# A nanobody interface with a CDI immunity protein

An aspartate in a surface loop was the most distinctive residue of this site on a CDI immunity protein domain-containing protein from Pseudomonadota. In the starting complex, side chains from the nanobody's CDR1 and CDR3 converged on it, while CDR2 lay along a nearby helix. The complexes were computer models, and every binding outcome was predicted from them rather than measured.

Target sequence: MKNNIFLNLNKKSINNNHFVISIFFETIYQFETKDTLLECFKNITTTGHFGVIGAQYEKIDATRWIGDYEEVNGFEYIDKAPSIYFSVGDDFNPEELIIPINLAYHYFNIAISDFLIAHPEYQKKCKEIQKTYSQTNCSLHET

Starting nanobody: EVQLVESGGGVVQPGGSLRLSCVASRIIDMLLMTAWYRQTPGNQRDWLATIYVFGITRYADSVKGRFTVSRDNAKNTVYLQMNSLRPEDTALYYCRDSFNNYWGQGTLVTVSS

This is the structural model for those sequences.
Amino acid sequence: MKNNIFLNLNKKSINNNHFVISIFFETIYQFETKDTLLECFKNITTTGHFGVIGAQYEKIDATRWIGDYEEVNGFEYIDKAPSIYFSVGDDFNPEELIIPINLAYHYFNIAISDFLIAHPEYQKKCKEIQKTYSQTNCSLHET
Amino acid sequence: EVQLVESGGGVVQPGGSLRLSCVASRIIDMLLMTAWYRQTPGNQRDWLATIYVFGITRYADSVKGRFTVSRDNAKNTVYLQMNSLRPEDTALYYCRDSFNNYWGQGTLVTVSS
């Protein structure tokens, strides 16, 4: 069993009552390869979806399909901002969360920084991926 | 194929305590996301508590404060500590891991009234 590396991410996400974000990265880190976790970090700004057993996300489009998400925590964000859906745990009783995509970029930036601290050999790959987060001007602190 | 085995059920007085165990049928399995459920006759299985890979816990409102889920990684075992038991806690108790899509036989808890 690996040590948990997501200390800074977890502090931020749990303080926001977004424990699904913590479980999401923890599950991938424990069960998947580092390359798969890097794909997860990269996909949020490319394909907009990612999934392994027990952890997935997809960007959602309010104009396309709202009805599937009505009971999910954070559903009210769908018509206010571009949003992303997370699901963790088993299919029988998943934990689900919707957040604005800009907040997700903020969480991903913290998560990949935590990963880089634990695995400094990935510095080039991690820094390249992090550039894609900042190029979207994902600044939740400007207002 | 791995199965989860529940144990520790029994008969207890109201206000009493019991500790249930959930263990993989083989040593090599990791219980990384373990959820406890219970079922009374004629009803669906109700979710009670979940422990995730690095120790985040979640509880149903009906058991919050009375039940505690915990993990012993050295034993690959998940526990459900049940305190302040009530007659309505009488049920068949199950554990489940999302990576093993099976229900075990469960362990019966009877709170005598």

Residues are numbered sequentially along each chain, not by an antibody scheme, and all mutations were in the binder.

## CDR2 and its neighbours along the target helix

The first mutant combined F54->L in CDR2 with S98->I in CDR3. The phenylalanine had touched target M1, K2, N3, N4, E26 and Q30, and the serine the loop aspartate, target D90. Affinity was expected to stay about the same, so the starting design was retained. Leucine met only target S22 and E26, while isoleucine added target G89, so losses and gains may have cancelled.

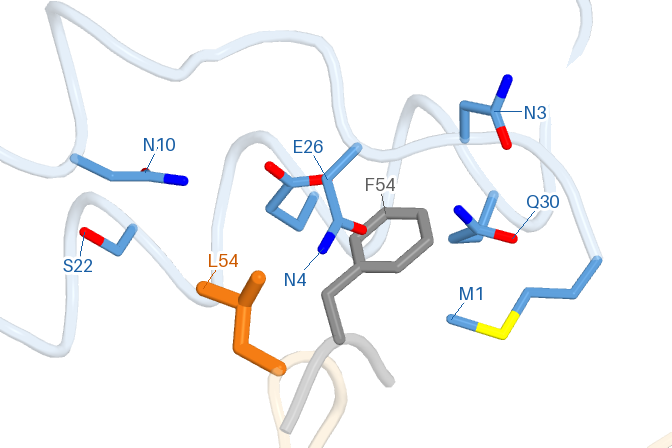
F54->L, with the old side chain in gray, the new one in orange, and target residues including M1, N4, S22 and E26 in blue. Here and below, any dashes link polar atoms that lie close in one sampled model; only those that persist from model to model count as bonds in the text.

V53->P replaced a CDR2 valine that rested against target E26 and Q30. This mutation was expected to reduce affinity. Proline touched target I23 and E26, and the adjacent binder F54 left the target's first three residues for N10 and S22. Proline's constrained backbone may have repositioned the loop unfavorably for that aromatic neighbour.

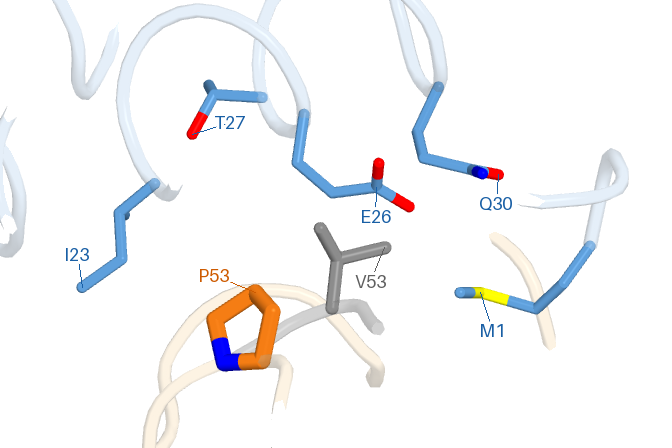
V53->P beside target I23, E26, T27 and Q30.

Further along CDR2, I56->Y changed a residue in contact with target I23. The tyrosine was expected to reduce affinity. It lay against target I14 and F19 instead, and the salt bridge from binder R58 to target E95 disappeared, suggesting that accommodating the larger ring cost an ion pair.

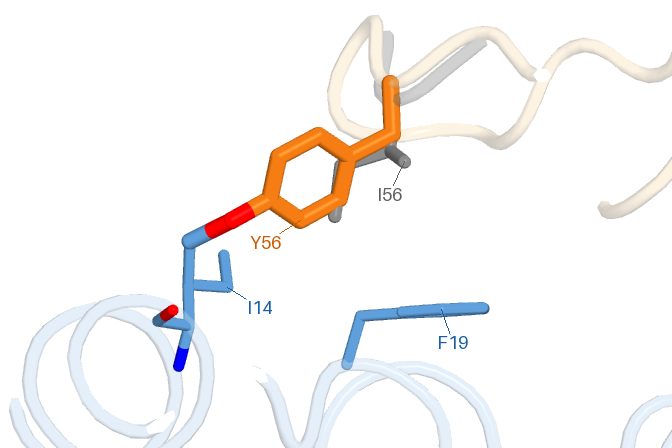
I56->Y near target I14 and F19, with the old binder superimposed on the new pose.

The next mutant carried L32->F in CDR1, R58->K and S98->I. The leucine had touched target F31, the arginine target F19 and E95, and the serine target D90. Together they were expected to reduce affinity. Phenylalanine added target M1 and Q30, but lysine met target E95 without a salt bridge. That loss may have outweighed the gains, although no mutation was isolated.

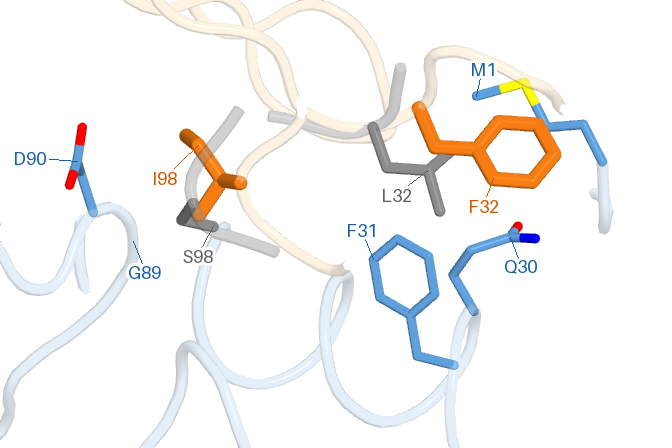
L32->F and S98->I with target M1, Q30, F31, G89 and D90.

## CDR3 between the hydrophobic patch and the acidic loop

F99->L altered the CDR3 residue that sat against target F31 and I53. It was expected to enhance affinity, and this mutant became the best design so far. Leucine kept both partners, while binder S98 gained a hydrogen bond to target D90, and binder R96 gained a salt bridge to target D91 and contact with target F92. The smaller hydrophobic side chain probably let CDR3 settle against the acidic loop.

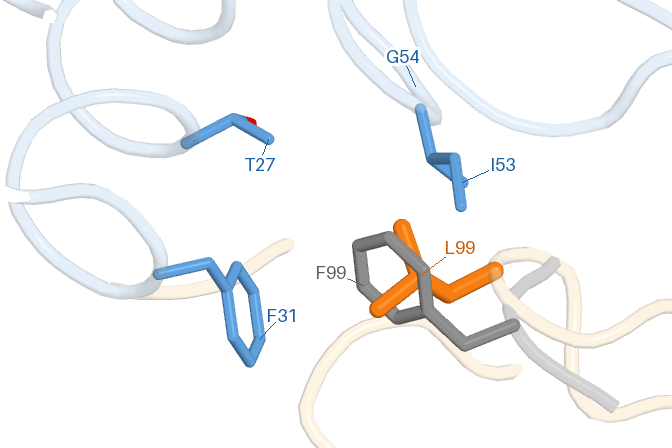
F99->L among target T27, F31, I53 and G54.

With L99 carried forward, N101->R replaced an asparagine that only grazed target D90 and D91. The change was expected to reduce affinity sharply. Arginine formed a salt bridge with target D91, while binder R96 lost its packing against target D90. The two arginines may have competed for the loop, but the contacts did not explain so large a penalty.

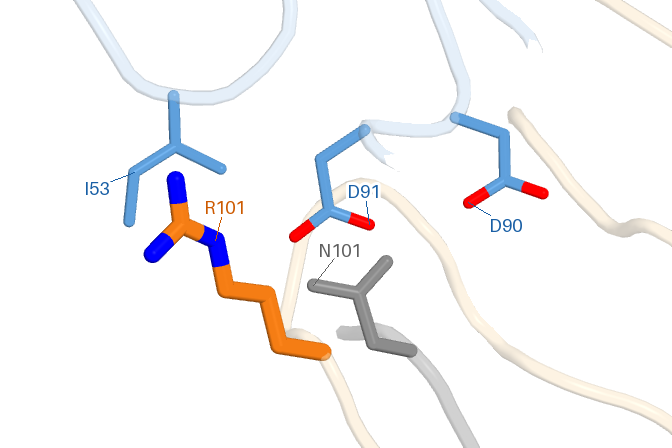
N101->R near target I53, D90 and D91.

## Across the helix and the acidic residues

F54->L was then paired with R58->K. The phenylalanine had covered the target's N-terminus and E26, and the arginine had touched target F19 and formed the bridge to target E95. Relative to the best design so far, the pair was expected to reduce affinity greatly. Leucine retained only target E26, and lysine kept both neighbours but not the bridge. Lysine's shorter reach and single amino group may have substituted poorly for the guanidinium.

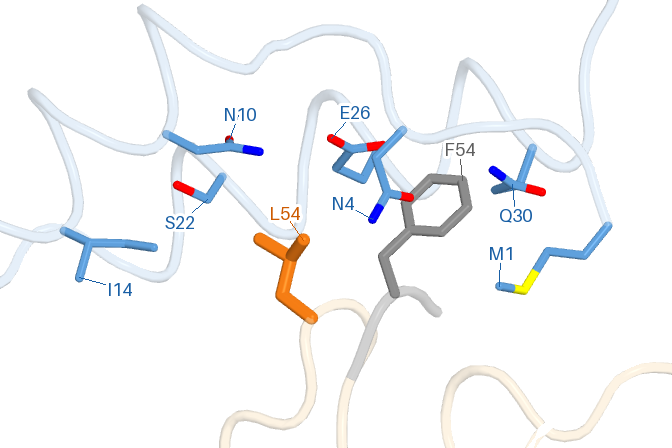
F54->L with target M1, N4, S22, E26 and Q30.

Another mutant combined R58->F, S98->R and L99->Y. These positions had supplied, respectively, the bridge to target E95, the hydrogen bond to target D90 and packing against target F31 and I53. The combination was expected to reduce affinity severely. No reliable binding arrangement emerged, so new contacts could not be assigned. Loss of the ion pair and crowding in CDR3 were both plausible causes.

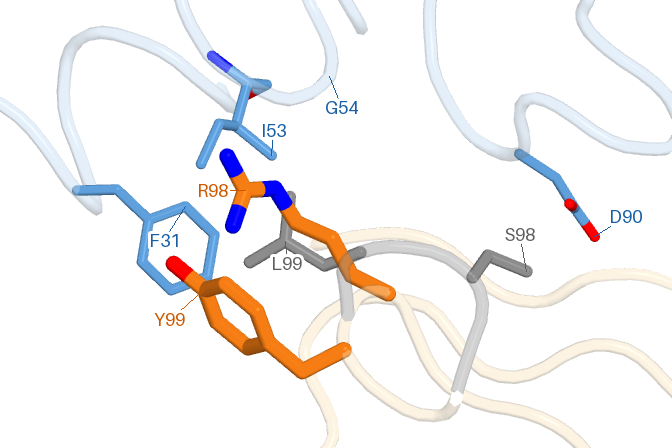
S98->R and L99->Y superimposed on the earlier design's pose, near target F31, I53, G54 and D90.

L32->H, S98->D and L99->P came next. Binder L32 had touched target M1, Q30 and F31, while the serine bonded to target D90 and binder L99 met target F31 and I53. A large reduction in affinity was expected. Histidine kept only target F31, proline scarcely reached target I53, and aspartate lay against target D90. Charge repulsion probably compounded the thinner hydrophobic packing.

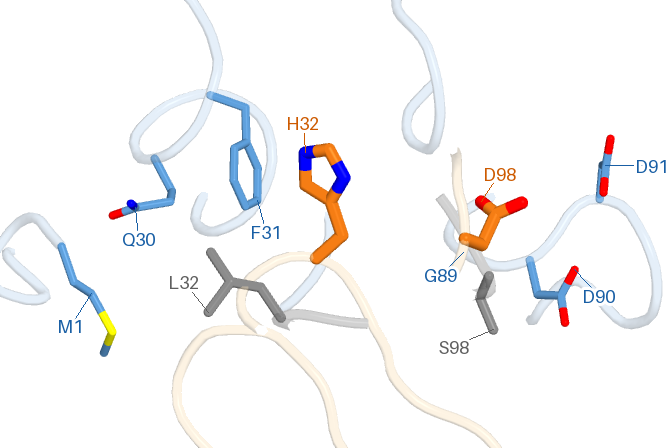
L32->H and S98->D with target M1, Q30, F31, D90 and D91.

F54->L with S98->G removed the ring lying on the target's N-terminus and E26, and the hydroxyl bonded to target D90. This mutant was expected to reduce affinity. Leucine touched target N4 and E26, whereas glycine only brushed target I53, G89 and D90. Lacking a side chain, it apparently offered nothing in exchange for the hydrogen bond.

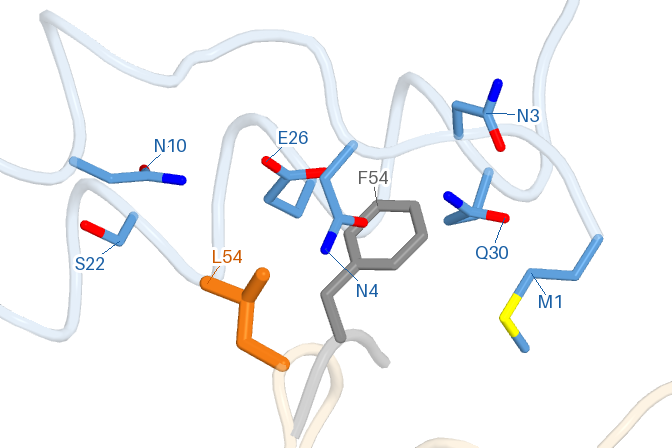
F54->L beside target M1, N3, N4 and E26.

L32->A, V53->W and R58->K were introduced together. The leucine had contacted target M1, Q30 and F31, the valine target Q30, and the arginine target F19 and E95. The set was expected to reduce affinity greatly, and the binder could not be placed with confidence. Lost packing, tryptophan's bulk or a weakened ion pair could each have contributed.

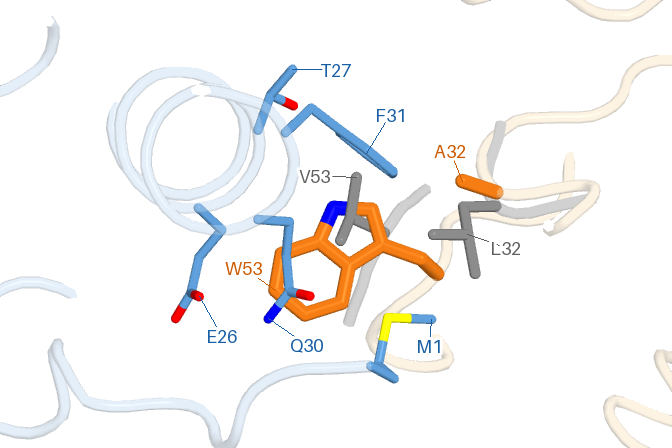
V53->W and L32->A near target M1, E26, T27, Q30 and F31.

Y52->V and S98->Q changed a CDR2 tyrosine spanning target I23 and E95, and the serine bonded to target D90. Here the expected reduction in affinity was large. The model gave no dependable pose. Valine may have been too short to fill the tyrosine's place, but its effect could not be separated from the glutamine's.

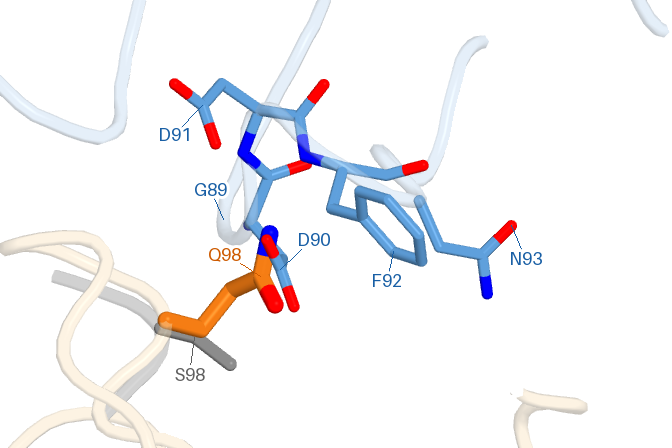
S98->Q superimposed on the earlier design's pose, beside target G89, D90, D91, F92 and N93.

F54->L and S98->I were tried again, now alongside L99. The outgoing phenylalanine had touched the target's N-terminus and E26, and the serine target D90. This time the pair was expected to enhance affinity, and both joined the best design so far. Leucine met target N4, S22 and E26, isoleucine rested on target D90, and binder N73 reached target M1. Since the matching mutant with glycine at position 98 had fared worse, isoleucine's packing probably mattered. The same pair had been neutral alongside F99, so its value depended on the surrounding sequence.

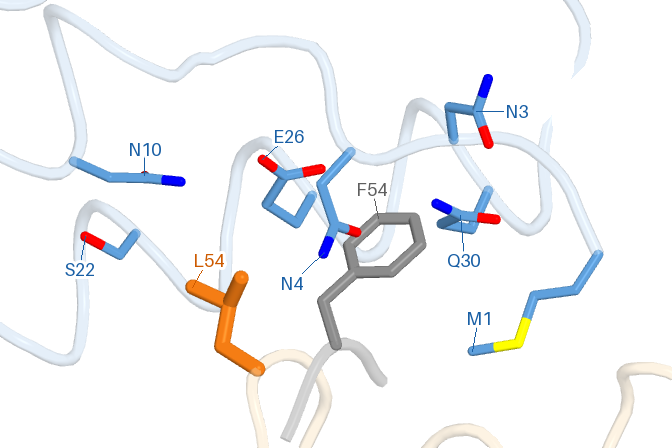
F54->L among target M1, N4, N10, S22 and E26.

## CDR1 and the flanks of CDR3

R96->Q replaced the CDR3 arginine that formed a salt bridge with target D90 and leaned on target F92. The mutation was expected to reduce affinity. Glutamine hardly reached target D90, and the binder's framework residue Y37 lost contact with target F92. Both the charge and the length of arginine seemed to help hold this loop.

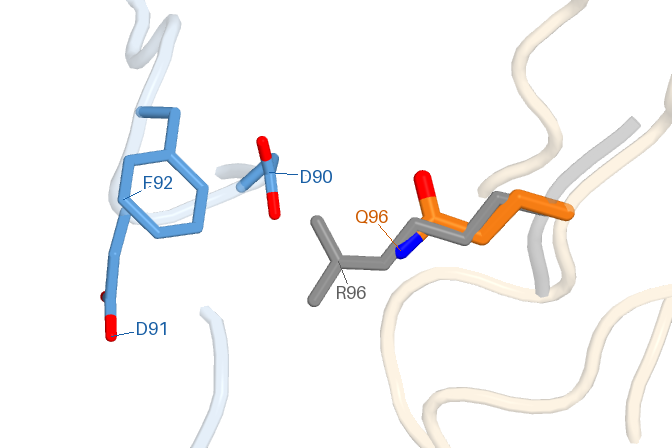
R96->Q beside target D90, D91 and F92.

M33->Q, V53->P and N101->Q altered all three CDRs. The methionine had touched target T27 and G89, the valine target I23 and E26, and the asparagine nothing consistently. The combination was expected to enhance affinity and became the best design so far. Binder Q33 formed hydrogen bonds to target T27 and the backbones of target G54 and G89, proline kept target E26, and binder Q101 met target I53. Glutamine at position 33, similar in length to methionine, plausibly satisfied polar groups there, although its contribution was not isolated. Proline, unfavorable earlier, was perhaps tolerated beside binder L54 or simply outweighed.

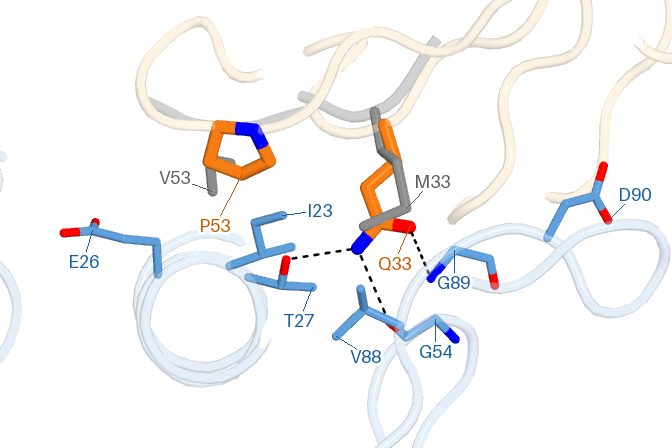
M33->Q and V53->P with target I23, E26, T27, G54 and G89.

On that background came M30->G, Q33->H and Q101->R. The methionine had touched target F31, binder Q33 had bonded to target T27, G54 and G89, and binder Q101 had met target I53. These changes were expected to reduce affinity. Glycine only skimmed target M1, and histidine kept the bond to target T27 but neither backbone bond. Arginine retained target I53 and added a bridge to target D91, which apparently did not compensate.

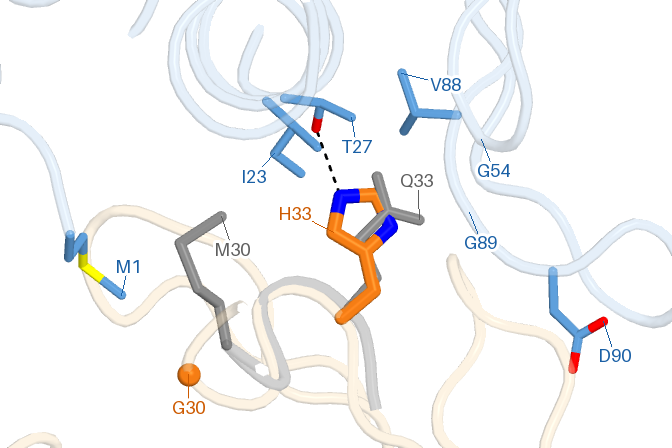
Q33->H and M30->G near target M1, T27, G54 and G89.

Q101->T shortened the side chain lying against target I53. Affinity was expected to remain essentially unchanged, and glutamine was kept. Threonine made the same contact, suggesting that the amide was dispensable here.

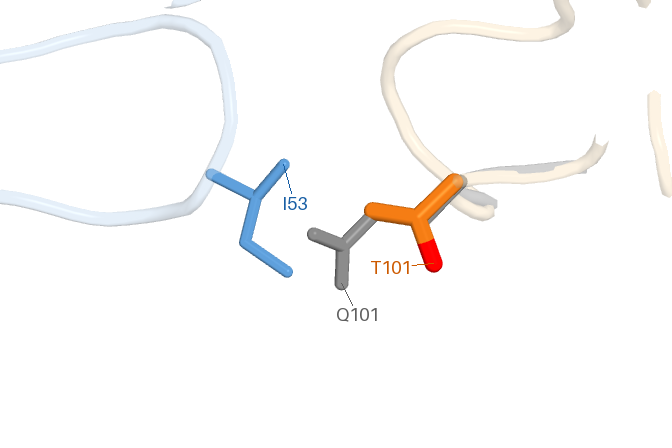
Q101->T beside target I53.

## The interface as a whole

The best design overall carried M33->Q, V53->P, F54->L, S98->I, F99->L and N101->Q. Together these were expected to enhance affinity greatly over the starting nanobody, and the interface was modelled with confidence.

Final nanobody: EVQLVESGGGVVQPGGSLRLSCVASRIIDMLLQTAWYRQTPGNQRDWLATIYPLGITRYADSVKGRFTVSRDNAKNTVYLQMNSLRPEDTALYYCRDILNQYWGQGTLVTVSS

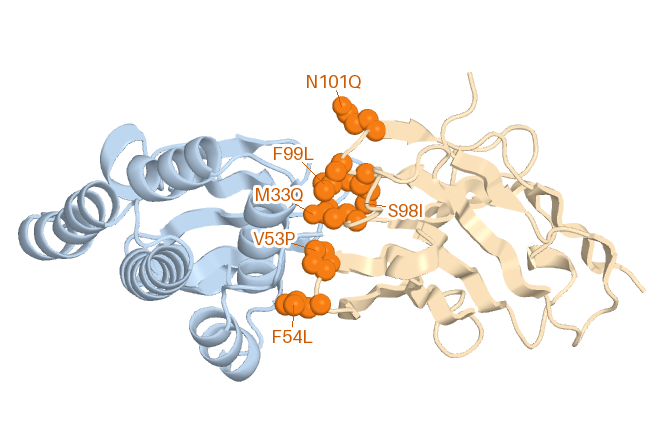
The whole final complex, with the target in pale blue, the binder in pale orange and side chains that differ from the start as orange spheres.

The predictions favored a binder anchored by two arginines, R96 paired with target D90 and R58 with target E95, although R58 was only ever replaced alongside other mutations. They also favored glutamine at position 33, within reach of target T27 and nearby backbone groups. Aliphatic side chains suited much of the remainder: binder L32 and L99 against target F31, binder I56 against target F19 and I23, and, once L99 was present, binder L54 and I98 against target E26 and D90, respectively. Binder Y52 spanned target I23, G89 and E95, while the framework aromatics Y37, W47 and W103 covered target F92 and N93. Position 101 accepted neutral glutamine or threonine.

The predictions disfavored replacing either anchoring arginine, placing tyrosine at position 56, or adding arginine at 101, even though it formed a salt bridge. Combinations that shrank binder M30, L32 or Y52, or set an aspartate against target D90, also fared poorly. Proline at position 53 was unfavorable alone and was supported only as part of a combination.